A histidine on the last strand of the target, a DUF5615 domain-containing protein from Acidobacteriota, meets this nanobody through both its backbone and its side chain.

Target sequence: MRLLLDECVPKRLKQELLGHETKTVQDMGWAGITNGALLRLADGQFDALLTVDQGIEYQQNLSGLRIGVVVMRAPSNDVDDLRPLLPDVEQALAQVRPGEIAHV

Starting nanobody: QVQLVESGGGLVQAGDSLRLACAASGITFSRYWMGWFRQAPGKEREYIARISRNGRSTYYADSVKGRYTISRDNAKNTAYLQMNSLKPEDTANYYCAAQRIVIDGGSEENVDYWGQGTQVTVSS

Predicted structure:
Amino acid sequence: MRLLLDECVPKRLKQELLGHETKTVQDMGWAGITNGALLRLADGQFDALLTVDQGIEYQQNLSGLRIGVVVMRAPSNDVDDLRPLLPDVEQALAQVRPGEIAHV
Amino acid sequence: QVQLVESGGGLVQAGDSLRLACAASGITFSRYWMGWFRQAPGKEREYIARISRNGRSTYYADSVKGRYTISRDNAKNTAYLQMNSLKPEDTANYYCAAQRIVIDGGSEENVDYWGQGTQVTVSS
Repeated sequence: MRLLLDECVPKRLKQELLGHETKTVQDMGWAGITNGALLRLADGQFDALLTVDQGIEYQQNLSGLRIGVVVMRAPSNDVDDLRPLLPDVEQALAQVRPGEIAHV
Repeated sequence: QVQLVESGGGLVQAGDSLRLACAASGITFSRYWMGWFRQAPGKEREYIARISRNGRSTYYADSVKGRYTISRDNAKNTAYLQMNSLKPEDTANYYCAAQRIVIDGGSEENVDYWGQGTQVTVSS
């Protein structure tokens, strides 16, 4: 699927998500924008956003969007803390529907 | 073998409180979101509360918000549901659930393990 990695997700995780067409917010030139603006830009271009921003569920109404969101809840944003979640991330990506937020 | 064992159900009067417990074994408890569902006679099972792995994030259905509190003790591998100001419409079988992945607006489809249920009956 077309997967967007949020700004704070370590870029190195792209190599570990090989079943997807994965780009970062930085690759797209979208760094520094709000979550609402990011979701509107990504909608229609990406199938899912992978993020570490645990506040996104309280900030955004995803009704009507086609993009799904997967939130990683790890002890830190370090790649070594996020990597163990990747099997659950892959399962969440397969299950999340348009406009839904999944937590792993 | 994985087990989720609910306890604390029973017969109470309207306005009373109950505390349910869900003791988990056979899993690494701290890796699971814990949740509670209930099913009243003739109704669909309702997702009423969930709590994140570290206990910092909670969700409550509108039907119980403000009256119920979910909590967990990872050292004891136990989740709890404190139910206050109980009403006759809270009468149901209450089920503990464990999930690796939680989807907002969630459903039974993402539950990895279920408890057997504990009955709560609230009389007027």

All structures and outcomes here are computed rather than measured, and shifts in binding reflect how a prediction rates each variant's interface. Residues are numbered sequentially along each chain, without an antibody numbering scheme.

That histidine is target His103. In the nanobody's CDR3 loop, Val102 and Asp104 form backbone-to-backbone hydrogen bonds with target His103 and Ile101, respectively, while nearby side chains reach a target helix. Binder Trp33 rests against target Arg73 and His103. Each variant is built on and compared with the working design, the best so far, which is initially the starting nanobody.

## Variant 1: R53H

Binder Arg53, in CDR2, hydrogen bonds to the backbone of target Arg73 and Val104. Replacing it with histidine is predicted to weaken binding, so arginine stays. His53 lies against target Arg73 but makes neither hydrogen bond, probably because its shorter side chain cannot reach those backbone atoms.

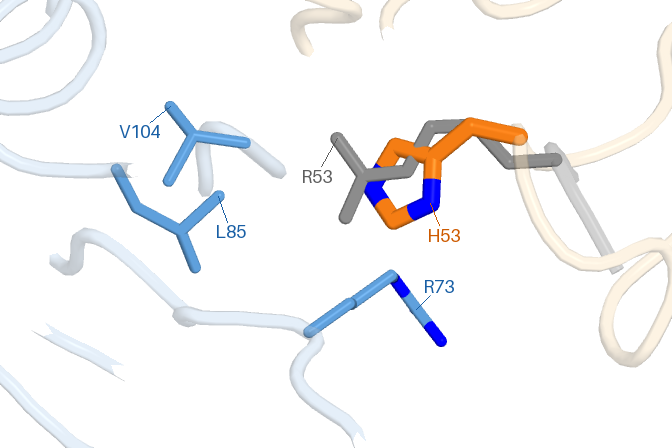
R53H beside target Arg73, Leu85 and Val104, with the old side chain in gray, the new one in orange and target residues in blue. The close-ups each come from a single predicted structure, whose polar contacts are dashed; the discussion ignores those that don't recur across predictions.

## Variant 2: R56G/G106R

Neither binder Arg56 in CDR2 nor Gly106 in CDR3 has a consistent contact with the target. Swapping their identities is expected to help, and this becomes the working design.

Gly56 remains out of contact. Arg106 forms a salt bridge with target Glu100, hydrogen bonds to the backbone of target Gln95 and lies along target Arg97 despite their shared positive charge. These contacts could explain the gain, but the two changes are not tested separately.

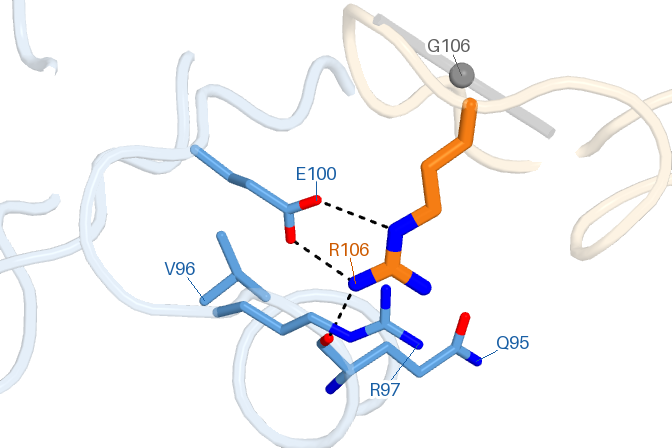
G106R with target Gln95, Arg97 and Glu100.

## Variant 3: D104E

Besides pairing with the backbone of target Ile101, binder Asp104 hydrogen bonds to target His103 and sits near another acid, target Glu57. Lengthening it to glutamate leaves the ranking about level, and the change is not kept. Glu104 preserves both bonds and the nearby like charge. It adds packing against target Ile101 and His103, which may offset the loss of a hydrogen bond from binder Ser57 to target Arg73.

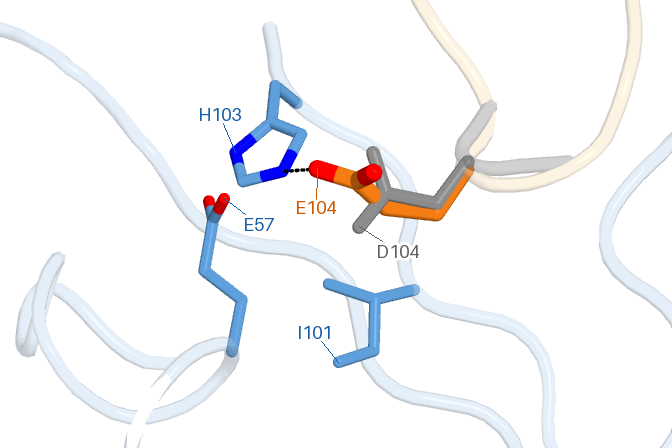
D104E among target Glu57, Ile101 and His103.

## Variant 4: R31F/R100N

Binder Arg31 in CDR1 has no regular partner, whereas Arg100 in CDR3 rests against Asp88 on the target helix and forms a salt bridge with it. With phenylalanine and asparagine in their places, the variant ranks far lower and is dropped. Phe31 finds no partner either, and Asn100 only grazes target Asp88 and His103. The lost charge pair is a likely cause, though R31F may contribute.

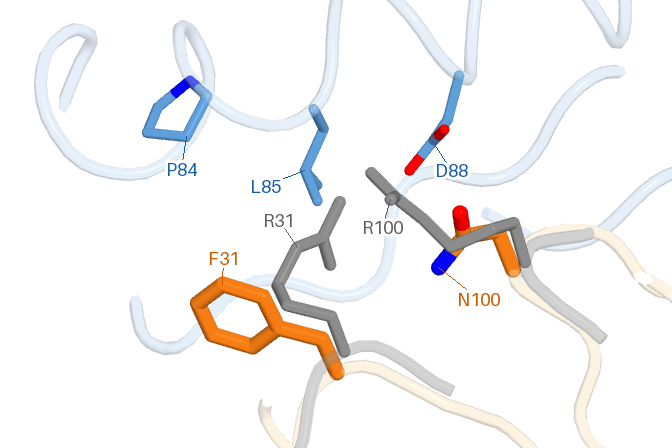
R31F/R100N with target Pro84, Leu85 and Asp88.

## Variant 5: I101Y

Binder Ile101 in CDR3 nestles against target Gln91 and Ala92 on the helix and Val104 on the strand. Tyrosine here makes little difference to predicted binding, so the working design is unchanged. The ring touches the same three residues, suggesting that there is room for it, while binder Asn110 loses its hydrogen bond to target Gln95.

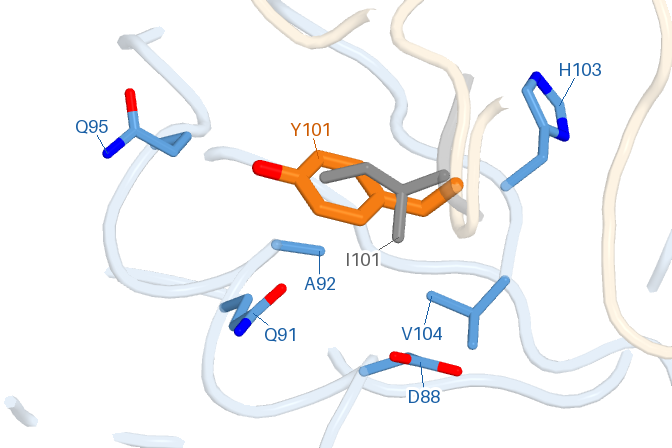
I101Y beside target Gln91, Ala92, Gln95 and Val104.

## Variant 6: I101V/D104H

This pair shortens binder Ile101, which touches target Gln91, Ala92 and Val104, and puts histidine in place of Asp104, the partner of target Ile101 and His103. Together the changes are expected to hurt, and neither is adopted.

Val101 keeps those neighbours and also touches target Asp88. His104 retains the backbone pairing and removes the like charge near target Glu57, but loses the hydrogen bond to target His103. That loss, or valine's smaller nonpolar surface, may be responsible.

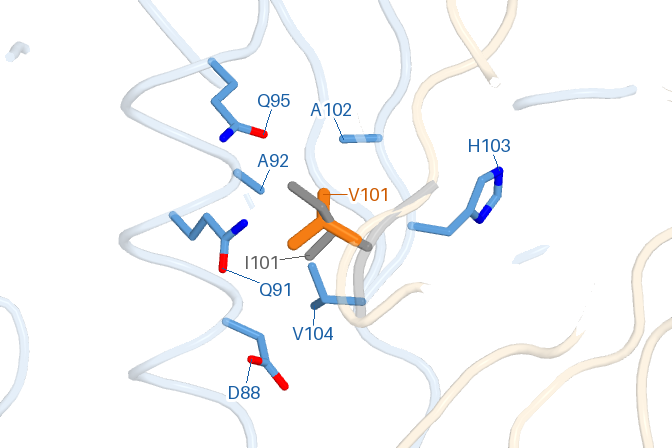
I101V with target Asp88, Gln91, Ala92 and Val104.

## Variant 7: T28D

Binder Thr28 in CDR1 makes no lasting contact with the target. An aspartate here ranks about the same and is not carried forward. Asp28 also stays off the interface, which probably explains the indifference, although binder Arg31 gains a hydrogen bond to the backbone of target Pro84.

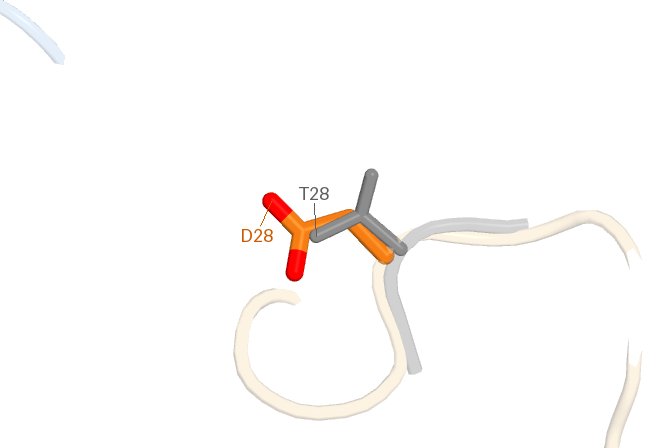
T28D, with no target residue close enough to be drawn.

## Variant 8: I101Y/S107P

Tyrosine again replaces binder Ile101 against target Gln91, Ala92 and Val104, now with proline replacing Ser107, a CDR3 residue without a stable target contact. The combination is predicted to strengthen binding, and both changes enter the working design.

Tyr101 keeps the same neighbours, and Pro107 stays out of contact. Binder Trp33 gains packing with target Val104, as does binder Arg106 with target Glu100. Binder Asp104 is no longer close to target Glu57, and binder Asn110 loses its bond to target Gln95. Since I101Y alone is neutral, proline seems to matter, perhaps by stiffening the loop, though it may need the tyrosine alongside it.

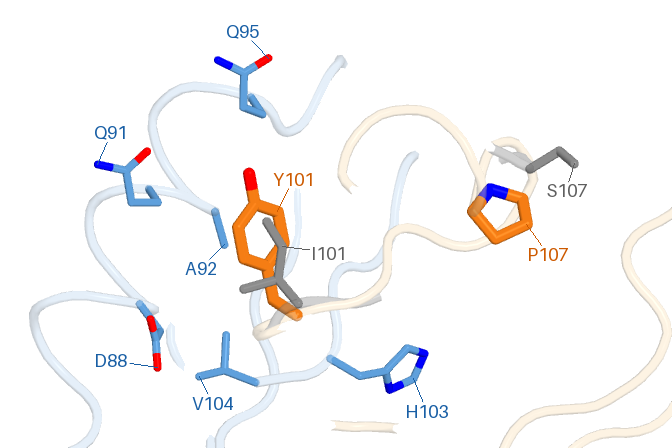
I101Y/S107P with target Gln91, Ala92, Gln95 and Val104.

## Variant 9: Y101Q/D104G

Glutamine replaces binder Tyr101, which covers target Gln91, Ala92 and Val104, and glycine replaces Asp104, which bonds to target Ile101 and His103. Predicted binding weakens sharply, and the pair is discarded. The nanobody cannot be placed reliably on the target, so there are no contacts to interpret. Removing a large packing surface while making the paired backbone more flexible could plausibly unsettle CDR3.

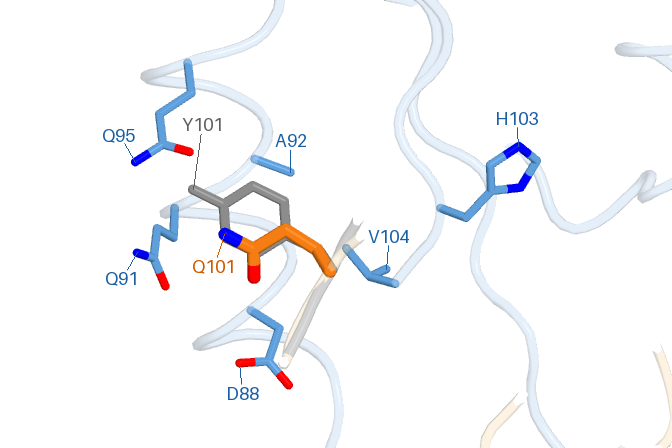
Y101Q shown with target Gln91, Ala92 and Val104.

## Variant 10: N54D

Binder Asn54 in CDR2 has no persistent target contact. Changing its amide to a carboxylate ranks higher, and Asp54 joins the working design. It forms a salt bridge with target Arg73, which also gains a hydrogen bond from binder Ser52. Asparagine and aspartate are nearly the same size, so the added charge is the likely benefit. The gain comes even though binder Asp104 is again near target Glu57.

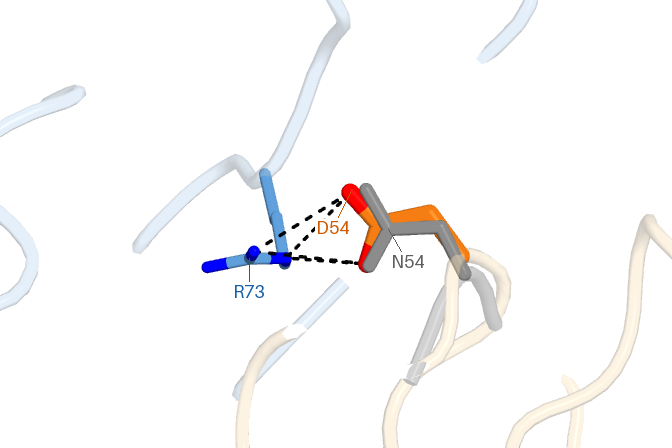
N54D next to target Arg73.

## Variant 11: R100W/D104N

Two binder charges are removed: Arg100, paired with target Asp88, and Asp104, bonded to target Ile101 and His103. This is expected to hurt badly, and the working design stands.

Trp100 touches target Asp88 without a salt bridge, while Asn104 keeps both hydrogen bonds but loses its packing against target His103. Binder Arg53 now pairs with target Asp88 and gives up its bond to the target Arg73 backbone. That substitute salt bridge appears insufficient, though either change could contribute to the drop.

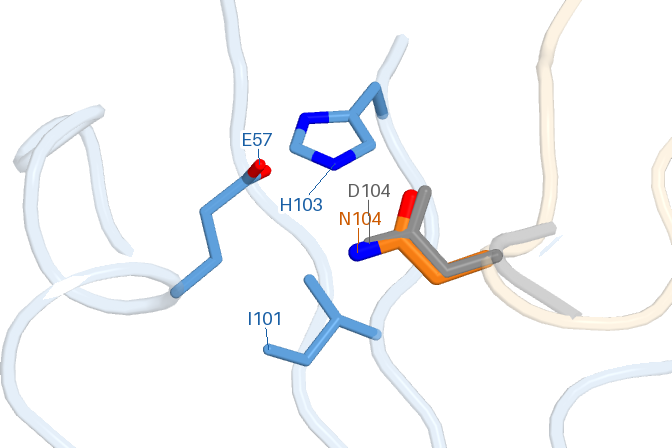
D104N with target Glu57, Ile101 and His103.

## Variant 12: R50W/S57Y

In CDR2, binder Arg50 hydrogen bonds to target His103, and Ser57 touches target Arg73. Making both aromatic ranks lower, so neither change is retained. Trp50 leans on target His103 without the hydrogen bond. Tyr57 hydrogen bonds to target Glu57 and Tyr58 and presses against target Tyr58, Arg73 and His103. The richer contacts do not explain the decline; the lost Arg50 bond or crowding by two large rings might.

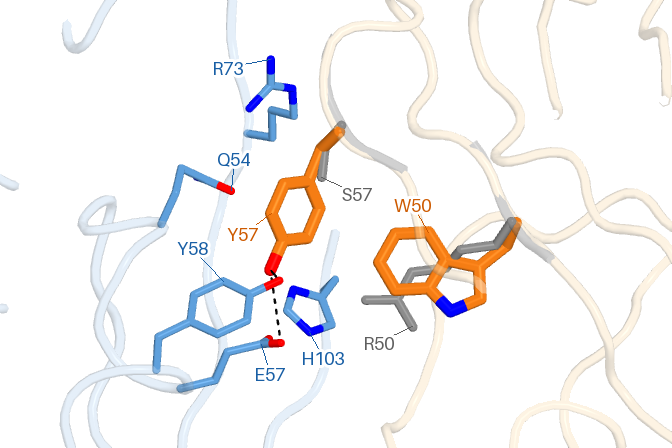
R50W/S57Y among target Glu57, Tyr58, Arg73 and His103.

## Variant 13: Y101F/R106D

Binder Tyr101, against target Gln91, Ala92 and Val104, loses its hydroxyl, while Arg106, which engages target Gln95, Arg97 and Glu100, has its charge reversed. The prediction is weaker binding, and the variant is set aside. Phe101 keeps its packing and adds target Gln95, but Asp106 only brushes target Arg97 and Glu100. Losing arginine's salt bridge and backbone hydrogen bond seems the likelier cause, although Y101F is not tested alone.

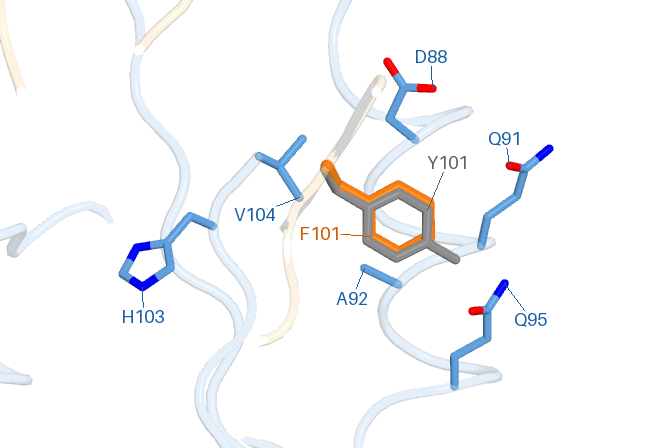
Y101F beside target Gln91, Ala92, Gln95 and Val104.

## Variant 14: R106W

Binder Arg106 pairs with target Glu100, bonds to the target Gln95 backbone and lies along target Arg97. Tryptophan in its place is predicted to weaken binding greatly, so arginine remains. Trp106 still touches target Arg97 and hydrogen bonds to target Glu100, but the salt bridge and backbone bond are gone. This suggests that the site favors a long, positive hydrogen-bond donor over a bulky ring.

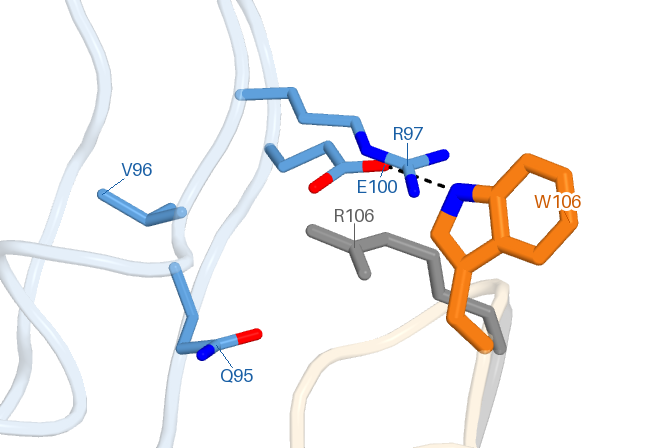
R106W among target Gln95, Arg97 and Glu100.

## Variant 15: D54E/R100F

Both binder residues form salt bridges, Asp54 with target Arg73 and Arg100 with target Asp88. With glutamate and phenylalanine, the design ranks much lower and is not pursued. Glu54 preserves its bridge, and binder Trp33 gains contact with target Arg73. Phe100 meets target Asp88 but cannot complement its charge, which is the more probable source of the loss, though D54E is not isolated.

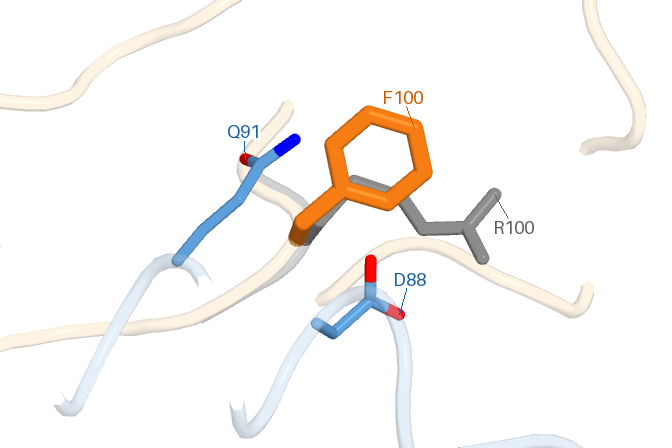
R100F with target Asp88 and Gln91.

## Variant 16: R100Y

Here the only change is at binder Arg100, the salt-bridge partner of target Asp88. Tyrosine is expected to hurt severely and is not kept. Tyr100 still rests against target Asp88, but without the charge pair. This isolates the position and fits the paired variants carrying asparagine, tryptophan or phenylalanine there: contact alone apparently cannot replace the positive charge.

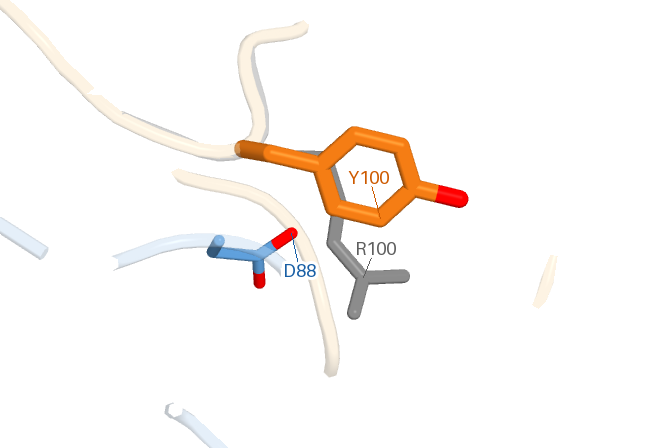
R100Y next to target Asp88.

## The best design and what the target wants

The best design is variant 10, which carries N54D/R56G/I101Y/G106R/S107P. It ranks far higher than the starting nanobody, and its interface is predicted with confidence.

Final sequence: QVQLVESGGGLVQAGDSLRLACAASGITFSRYWMGWFRQAPGKEREYIARISRDGGSTYYADSVKGRYTISRDNAKNTAYLQMNSLKPEDTANYYCAAQRYVIDGRPEENVDYWGQGTQVTVSS

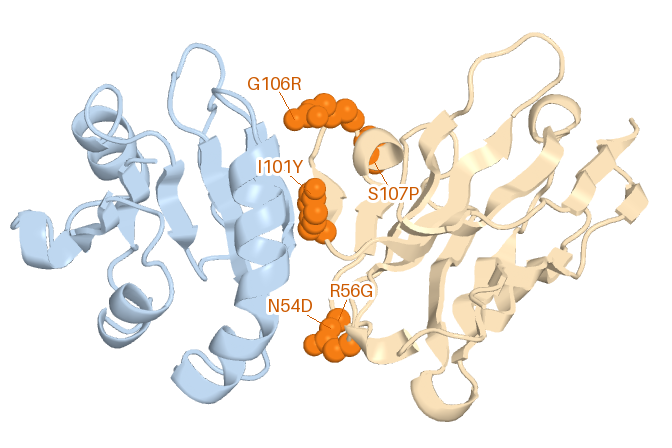
The whole final complex, with the target in pale blue, the binder in pale orange and the side chains that differ from the start as orange spheres.

The predictions favor a CDR3 that pairs with the target's last strand through the backbones of binder Val102 and Asp104, surrounded by complementary charges. The clearest preferences are arginine at binder position 100 for target Asp88, arginine at 106 for target Glu100 and the Gln95 backbone, and aspartate at 54 for target Arg73. Binder Arg53 is preferred over histidine for reaching the target backbone. Binder Glu109 also pairs with target Arg97, though its contribution is untested.

Binder position 101 suits a sizeable packing residue, isoleucine or tyrosine, against target Gln91, Ala92 and Val104, with tyrosine plus Pro107 ranking best. Position 104 accepts aspartate or glutamate, each hydrogen bonding to target His103, which binder Trp33 and Arg50 also contact.

The predictions argue against trading the CDR3 arginines for aromatic rings, making binder positions 50 and 57 both bulky, or combining glutamine at 101 with glycine at 104. On this surface, they favor preserving charge pairs and hydrogen bonds over adding bulk.